Shaping a nanobody against a signal recognition particle protein

A surface that mixes oily side chains with acidic ones poses a chemical problem: a binder must cover the hydrocarbon without stripping water from charges that it cannot pair. The site here is such a surface, mostly helical, on a signal recognition particle protein from Hyphomicrobiales, possibly a single domain. The binder is a nanobody. All structures and outcomes below are computed predictions, and none has been measured.

Target sequence: MADTNYDLAESLGNLIAAEEFCDLSYNQDAIASFIEQKVPADDLEFVNSLDTDILYASDQLSEMSGSRKTAFCTQIKRTAKHYGFSK

Starting nanobody: QVQLVESGGGVVQPGRSLRLSCAASGSLDGLRIIGWYRQAPGKQRELVASILIVISYKNYADSVKGRFTISRDNSKNTMYLQMNSLKPEDTAVYYCYARLHRRLAPGEFERYDYWGQGTQVTVSS

Predicted complex (target, then binder):
């Protein structure tokens, strides 16, 4: 994962935005635990950055289709499993 | 336009409980974050608790973790802050907060932040 909270919010936001797009179902407790381990609870900039990154990533994904979607979601499945958000 | 109105504040003794309510009126389309902030005299406004709506992630300041609980009732457009085991240092004006985004065009959003007028919570013997 990225070394800064800004980069972390971007990476996590992309992964979260892909959950519904790729027909995945993440473990919400695993996501919460990951955030709690990496980010202080009162870090407003992280939460704001994460929300913004999810919003923009979701909007961009809605325009993706075909083999591009297949390749993207294949990689997302690997990434989500690596971070423990899915089996 | 969104209007937020807090209620449930008051004066209580240490160790007691209060439940704050925040009623929202207007359209909540595009709602992203809801939360509670507080400001004690002479101090900066600080986060107490929030919910990141898209993943239902609840976030609490360390000073209130385990004592306060944020919750939301979608059917009533209302959110709550249950405050247990109150301490004198919890004395502050508590503000309800909501953040919305409206899509202007593909990849382009406008952010709206709404604040309530605040409700006073005083914890003293």
């Amino acid at each position: 994962m990225a070394d800064t909270n800004y980069d972390l919010a971007e990476s996590l936001g992309n992964l979260i935005a892909a959950e519904e797009f790729c027909d995945l179902s993440y473990n919400q407790d695993a996501i919460a635990s990951f955030i709690e381990q990496k980010v202080p609870a009162d870090d407003l900039e992280f939460v704001n950055s994460l929300d913004t990154d999810i919003l923009y990533a979701s909007d961009q994904l809605s325009e993706m289709s075909g083999s591009r979607k297949t390749a993207f979601c294949t990689q997302i499945k690997r990434t989500a499993k690596h971070y423990g958000f899915s089996k | 336009q969104v209007q937020l109105v807090e209620s449930g504040g008051g004066v209580v003794q240490p160790g007691r409980s209060l439940r704050l309510s925040c009623a929202a009126s207007g359209s909540l389309d595009g709602l992203r974050i809801i939360g509670w902030y507080r400001q004690a005299p002479g101090k900066q406004r600080e986060l107490v608790a929030s919910i990141l709506i898209v993943i239902s992630y609840k976030n609490y300041a360390d000073s209130v973790k385990g004592r306060f609980t944020i919750s939301r009732d979608n059917s009533k457009n209302t959110m709550y802050l249950q405050m247990n085991s109150l301490k004198p240092e919890d004395t502050a004006v508590y503000y309800c907060y909501a953040r919305l985004h409206r899509r202007l065009a593909p990849g382009e959003f406008e952010r709206y932040d709404y604040w309530g007028q605040g409700t006073q919570v005083t914890v003293s013997s």

Numbering runs sequentially along each chain, without an antibody scheme. Residues belong to the nanobody unless assigned to the target. Each variant is built from, and compared with, the best so far, called the working design.

1. The first variant puts tyrosine in place of Phe109, a CDR3 residue lying against the target's Leu55, Tyr56 and Asp59. The predicted interface is less stable, and the change is dropped. No reliable pose emerges, so the cost of the added hydroxyl is unexplained.

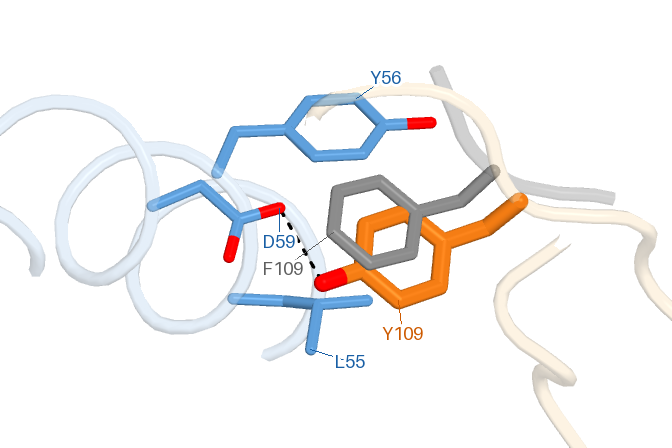
Tyrosine in place of Phe109 near target Leu55, Tyr56 and Asp59, with the old side chain gray, the new one orange and target residues blue. Throughout, dashed lines are the polar contacts of just the one model drawn; only those that persist from model to model count as bonds in the text.

2. Isoleucine replaces Leu52, which touches target Leu50 and Asp51 from CDR2. In CDR3, glycine replaces Pro106, which grazes target Asp59, and leucine replaces Phe109. This variant is expected to bind worse and is set aside. Its placement is uncertain, and the effects of altered packing and a potentially looser loop cannot be separated.

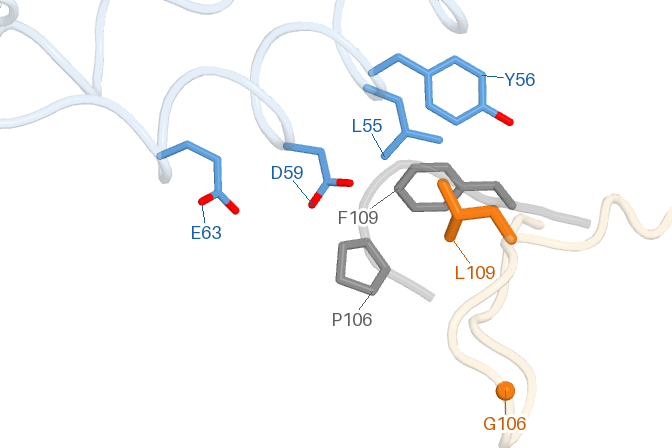
Leucine at 109 and glycine at 106, near target Leu55, Tyr56, Asp59 and Glu63.

3. Phenylalanine takes the place of Tyr57, a CDR2 residue resting on target Ala32 and Ile35. Predicted binding is stronger, and this becomes the working design. The ring keeps both contacts and adds target Glu36. This largely nonpolar patch probably suits a ring with no hydroxyl to pull out of water.

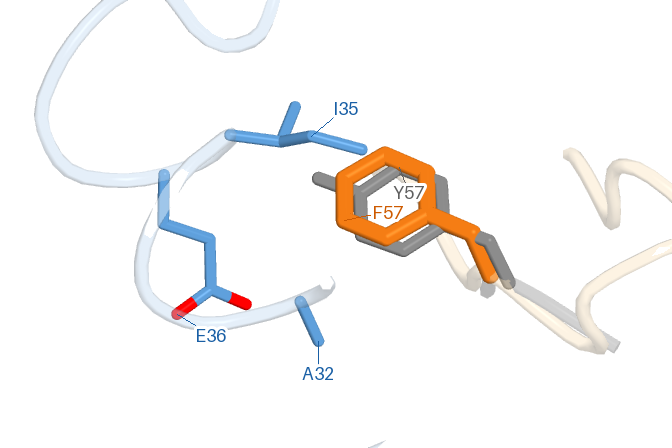
Phenylalanine in place of Tyr57, beside target Ala32, Ile35 and Glu36.

4. Three CDR3 changes come together: isoleucine for Leu100, which has no lasting target contact, lysine for His101, which touches target Leu55, and tyrosine for Phe109. The modelled interface is less stable, so none is kept. Lys101 gains a salt bridge to target Asp51 and a hydrogen bond to target Thr52, while Tyr109 hydrogen-bonds to target Asp59. Arg32 in CDR1, however, loses its hydrogen bond to the backbone of target Asp51. Extra polar contacts evidently do not guarantee a gain.

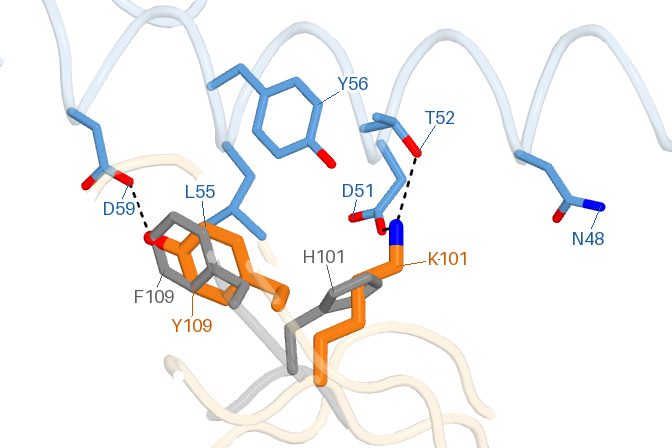
Tyrosine at 109 and lysine at 101, with target Asp51, Thr52, Leu55, Tyr56 and Asp59.

5. Tyrosine replaces Ile55, which meets target Ile16 from CDR2. Glutamate replaces Arg103, the CDR3 salt-bridge partner of target Asp59, and isoleucine replaces Phe109. The variant is predicted to bind far worse and is discarded. It has no dependable pose. Facing one acid with another is a plausible cause, though either packing change could contribute.

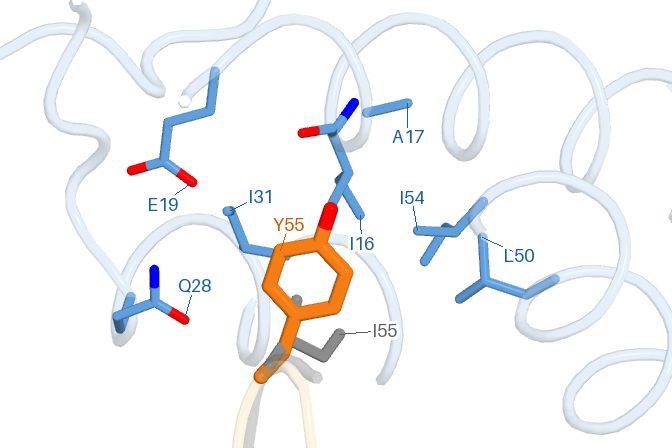
Tyrosine in place of Ile55, overlaid on the earlier pose near target Ile16, Ile31, Leu50 and Ile54.

6. Serine replaces Asp29 in CDR1 and leucine replaces Ile53 in CDR2, neither position being in steady contact, while lysine replaces His101 beside target Leu55. Computed binding is stronger, and all three carry forward. Lys101 again reaches target Asp51 and Thr52, and Leu52 gains target Val47. Arg32 loses its backbone hydrogen bond, and Phe109 leaves target Tyr56. Lysine suits this acidic spot, but it also appears in variant 4, so it cannot take the credit alone.

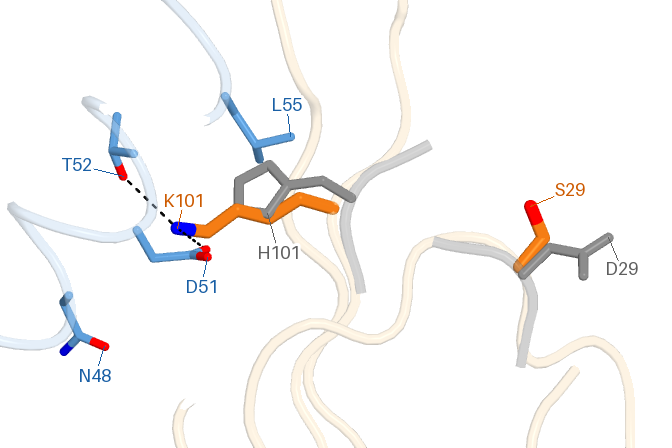
Lysine at 101 and serine at 29, with target Asn48, Asp51, Thr52 and Leu55.

7. Leucine stands in for Ile55, the contact with target Ile16. The interface is predicted to be far less stable, and isoleucine stays. No convincing pose is found. These side chains are isomers, so the site probably demands a particular shape, perhaps isoleucine's branch close to the backbone.

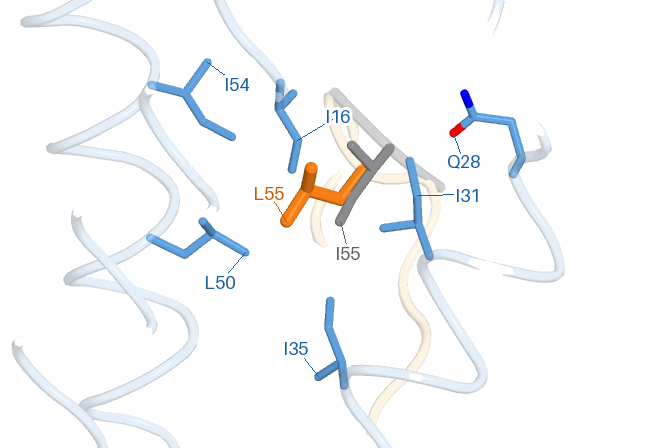
Leucine in place of Ile55, overlaid on the earlier pose near target Ile16, Ile31, Ile35 and Ile54.

8. Phenylalanine replaces Leu52, now against target Val47, Leu50 and Asp51. Alanine replaces Gly107 in CDR3, whose backbone hydrogen-bonds to target Asp59. The pair is expected to bind far worse and is dropped. The complex cannot be placed reliably. A ring may crowd position 52, but the alanine's share is unknown.

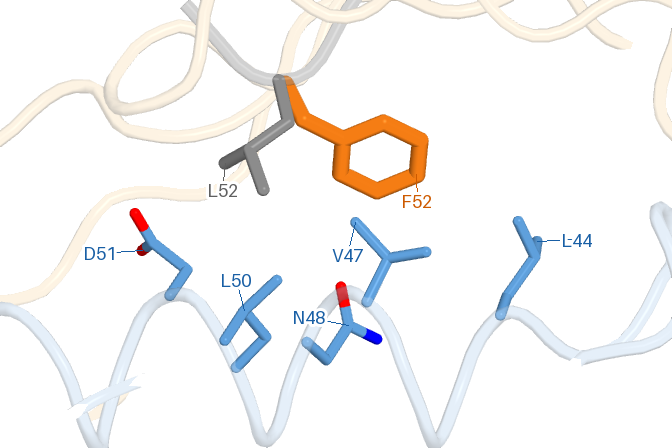
Phenylalanine in place of Leu52, near target Val47, Leu50 and Asp51.

9. Tyrosine again replaces Phe109, which now touches target Leu55 and Asp59. Predicted binding is about equivalent, so the working design stands. The ring holds both contacts and adds a hydrogen bond to target Asp59, which may merely repay the bonds lost to water. The contrast with variant 1 suggests that a change's effect depends on the surrounding sequence.

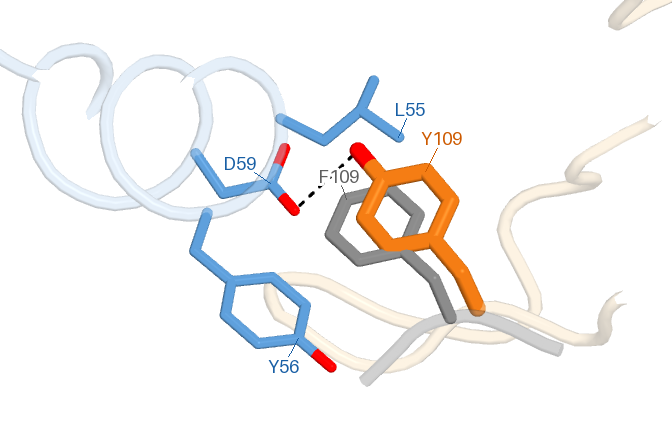
Tyrosine in place of Phe109, with target Leu55, Tyr56 and Asp59.

10. Serine takes the place of Leu52, which covers target Val47, Leu50 and Asp51. The computed interface is far less stable, and leucine is retained. No trustworthy pose remains. A small polar side chain presumably cannot supply the hydrocarbon packing that leucine provides.

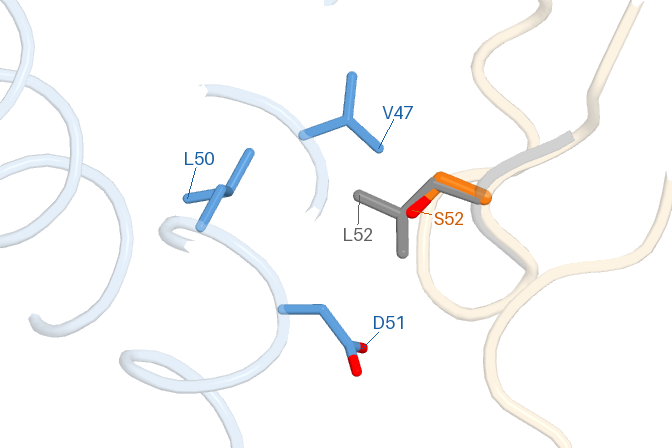
Serine in place of Leu52, overlaid on the earlier pose near target Val47, Leu50 and Asp51.

11. In CDR3, asparagine replaces Arg99, which hydrogen-bonds to target Asn48. Arginines replace Ala105, which brushes target Asp59, and Gly107, whose backbone bonds to that same acid. The variant is predicted to bind far worse and is set aside. With no settled pose, the cause is unclear, but adding positive charge near an acid is evidently not sufficient.

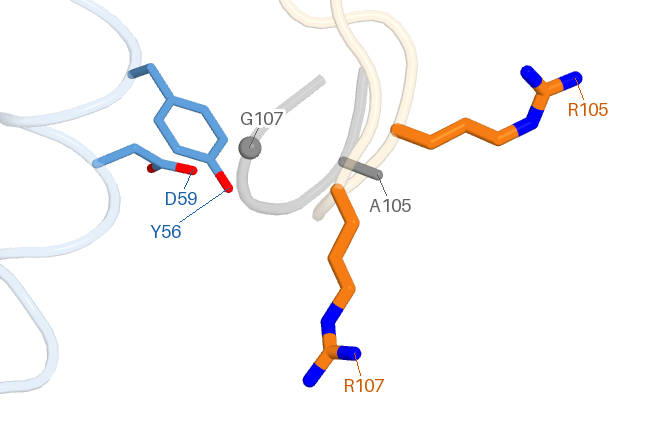
Arginines at 107 and 105, overlaid on the earlier pose near target Tyr56 and Asp59.

12. Histidine replaces Arg32, which forms a salt bridge with target Asp51 and touches target Leu55. Methionine replaces Phe57, which lies on target Ala32, Ile35 and Glu36. Modelled binding is much weaker, and both changes are dropped. The pose is indeterminate. Histidine is shorter than arginine and mostly neutral, and methionine has no flat ring, so either could be responsible.

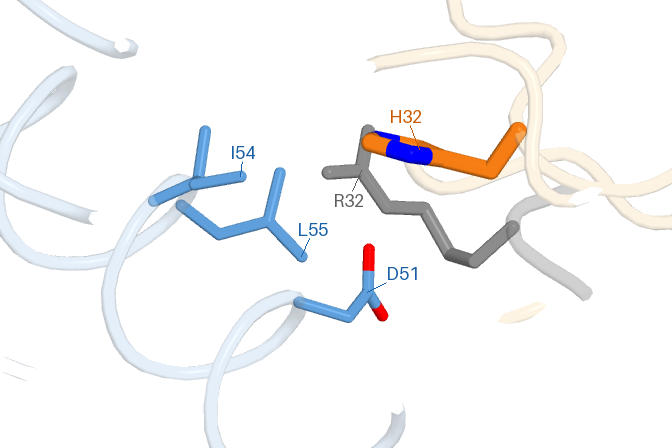
Histidine in place of Arg32, near target Asp51, Ile54 and Leu55.

13. Leucine replaces Arg99, the hydrogen-bond partner of target Asn48. The predicted interface is more stable, and this becomes the working design. Leu99 rests against target Asn48, Ile33 in CDR1 gains target Val47 and Asn48, and framework Leu47 gains target Asp42. A compact nonpolar side chain may let its neighbours settle closer, outweighing the lost bond.

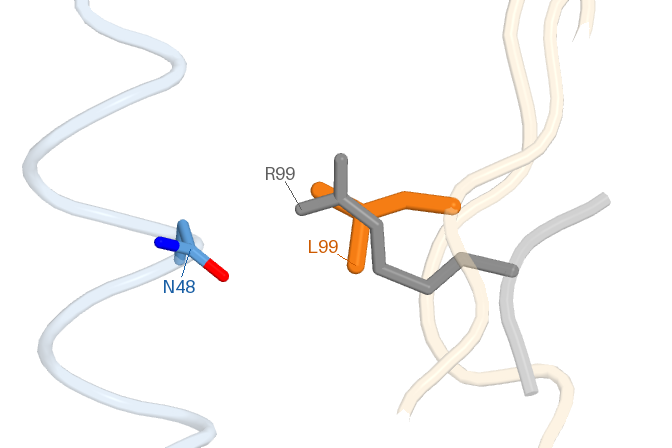
Leucine in place of Arg99, beside target Asn48.

14. Glycine replaces Phe57, removing the ring that covers target Ala32, Ile35 and Glu36. The variant is expected to bind far worse, so phenylalanine stays. No credible pose appears. Lost packing is the likely reason, possibly compounded by a more flexible backbone.

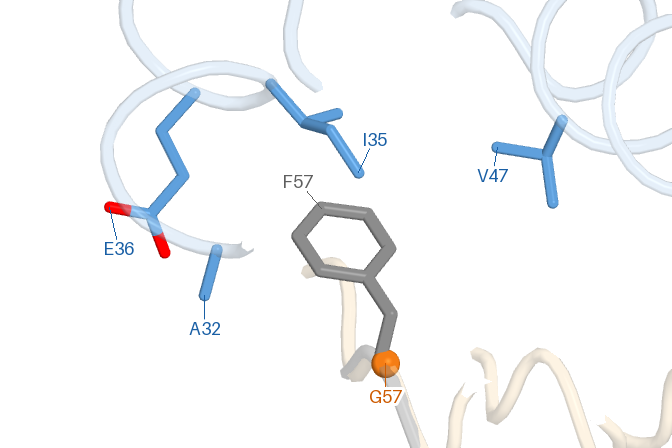
Glycine in place of Phe57, overlaid on the earlier pose near target Ala32, Ile35, Glu36 and Val47.

15. Threonine replaces Ile33, which touches target Val47 and Asn48, and histidine replaces Phe57. Arginine replaces Lys101, which now bonds to target Asn48, Asp51 and Thr52. Computed binding is much weaker, and none is kept. There is no firm pose to inspect. Two nonpolar contacts become more polar and a charged group changes shape, and any of these could matter.

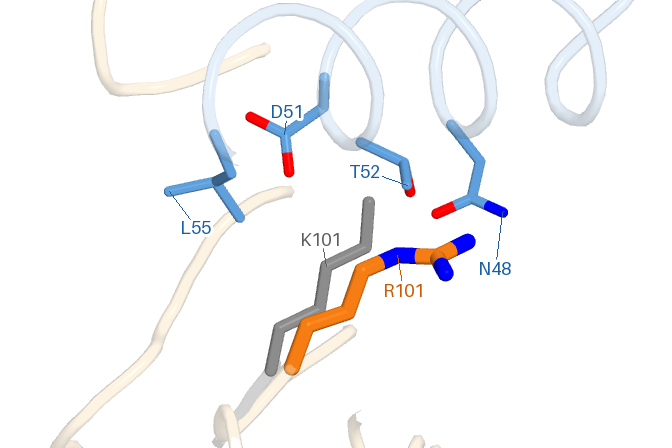
Arginine in place of Lys101, overlaid on the earlier pose near target Asn48, Asp51, Thr52 and Leu55.

16. Aspartate replaces Asn59 in CDR2, which touches target Ala41 and hydrogen-bonds to its backbone. Arginine replaces Gly107, the backbone partner of target Asp59. The modelled interface is more stable, and both changes are kept. Arg107 preserves the backbone bond and lies along target Tyr56, Asp59 and Gln60. Phe57 gains target Val47, Leu47 gains target Asp43, and Phe109 regains target Tyr56. On the other side, the nanobody's Asp59 loses its hydrogen bond and sits near the like charge of target Glu36. Leu52 leaves target Val47, Leu99 leaves target Asn48, and Arg111 loses a salt bridge to target Glu45. The broader packing may outweigh these costs, though neither change is isolated and Arg107 also appears in variant 11.

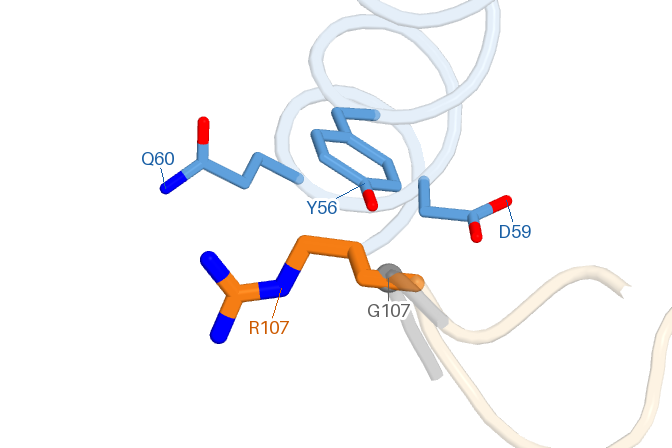
Arginine in place of Gly107, with target Tyr56, Asp59 and Gln60.

Variant 16 is the best design overall, with a confidently modelled interface and far better predicted binding than the start. It carries Ser29, Leu53, Phe57, Asp59, Leu99, Lys101 and Arg107.

Final nanobody: QVQLVESGGGVVQPGRSLRLSCAASGSLSGLRIIGWYRQAPGKQRELVASILLVISFKDYADSVKGRFTISRDNSKNTMYLQMNSLKPEDTAVYYCYALLKRRLAPREFERYDYWGQGTQVTVSS

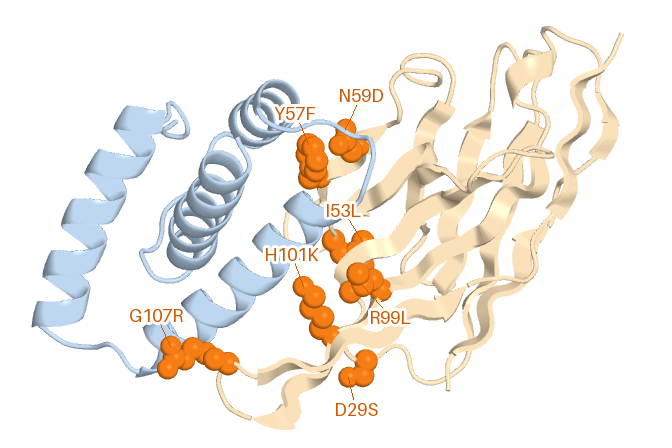
The final complex, with the target pale blue, the nanobody pale orange and side chains that differ from the start as orange spheres.

The predictions favor well-fitted nonpolar side chains in CDR2: Leu52 on target Leu50 and Asp51, Ile55 on target Ile16, and Phe57 on target Ala32 and Ile35. Single changes support all three, and also favor leucine over arginine at 99. Ile33, Leu47 and Tyr97 cover target Leu44, while Phe109 lies on target Leu55 and Tyr56.

Around this packing, the favored design pairs positive side chains with the target's acids: Arg32 and Lys101 with target Asp51, and Arg103 with target Asp59, where Arg107 adds packing and a backbone bond. These preferences are less certain because they come from combined changes. The predictions argue against a small polar residue at 52, losing the ring at 57, reshaping Ile55 even slightly, and counting on an extra hydrogen bond alone to improve binding.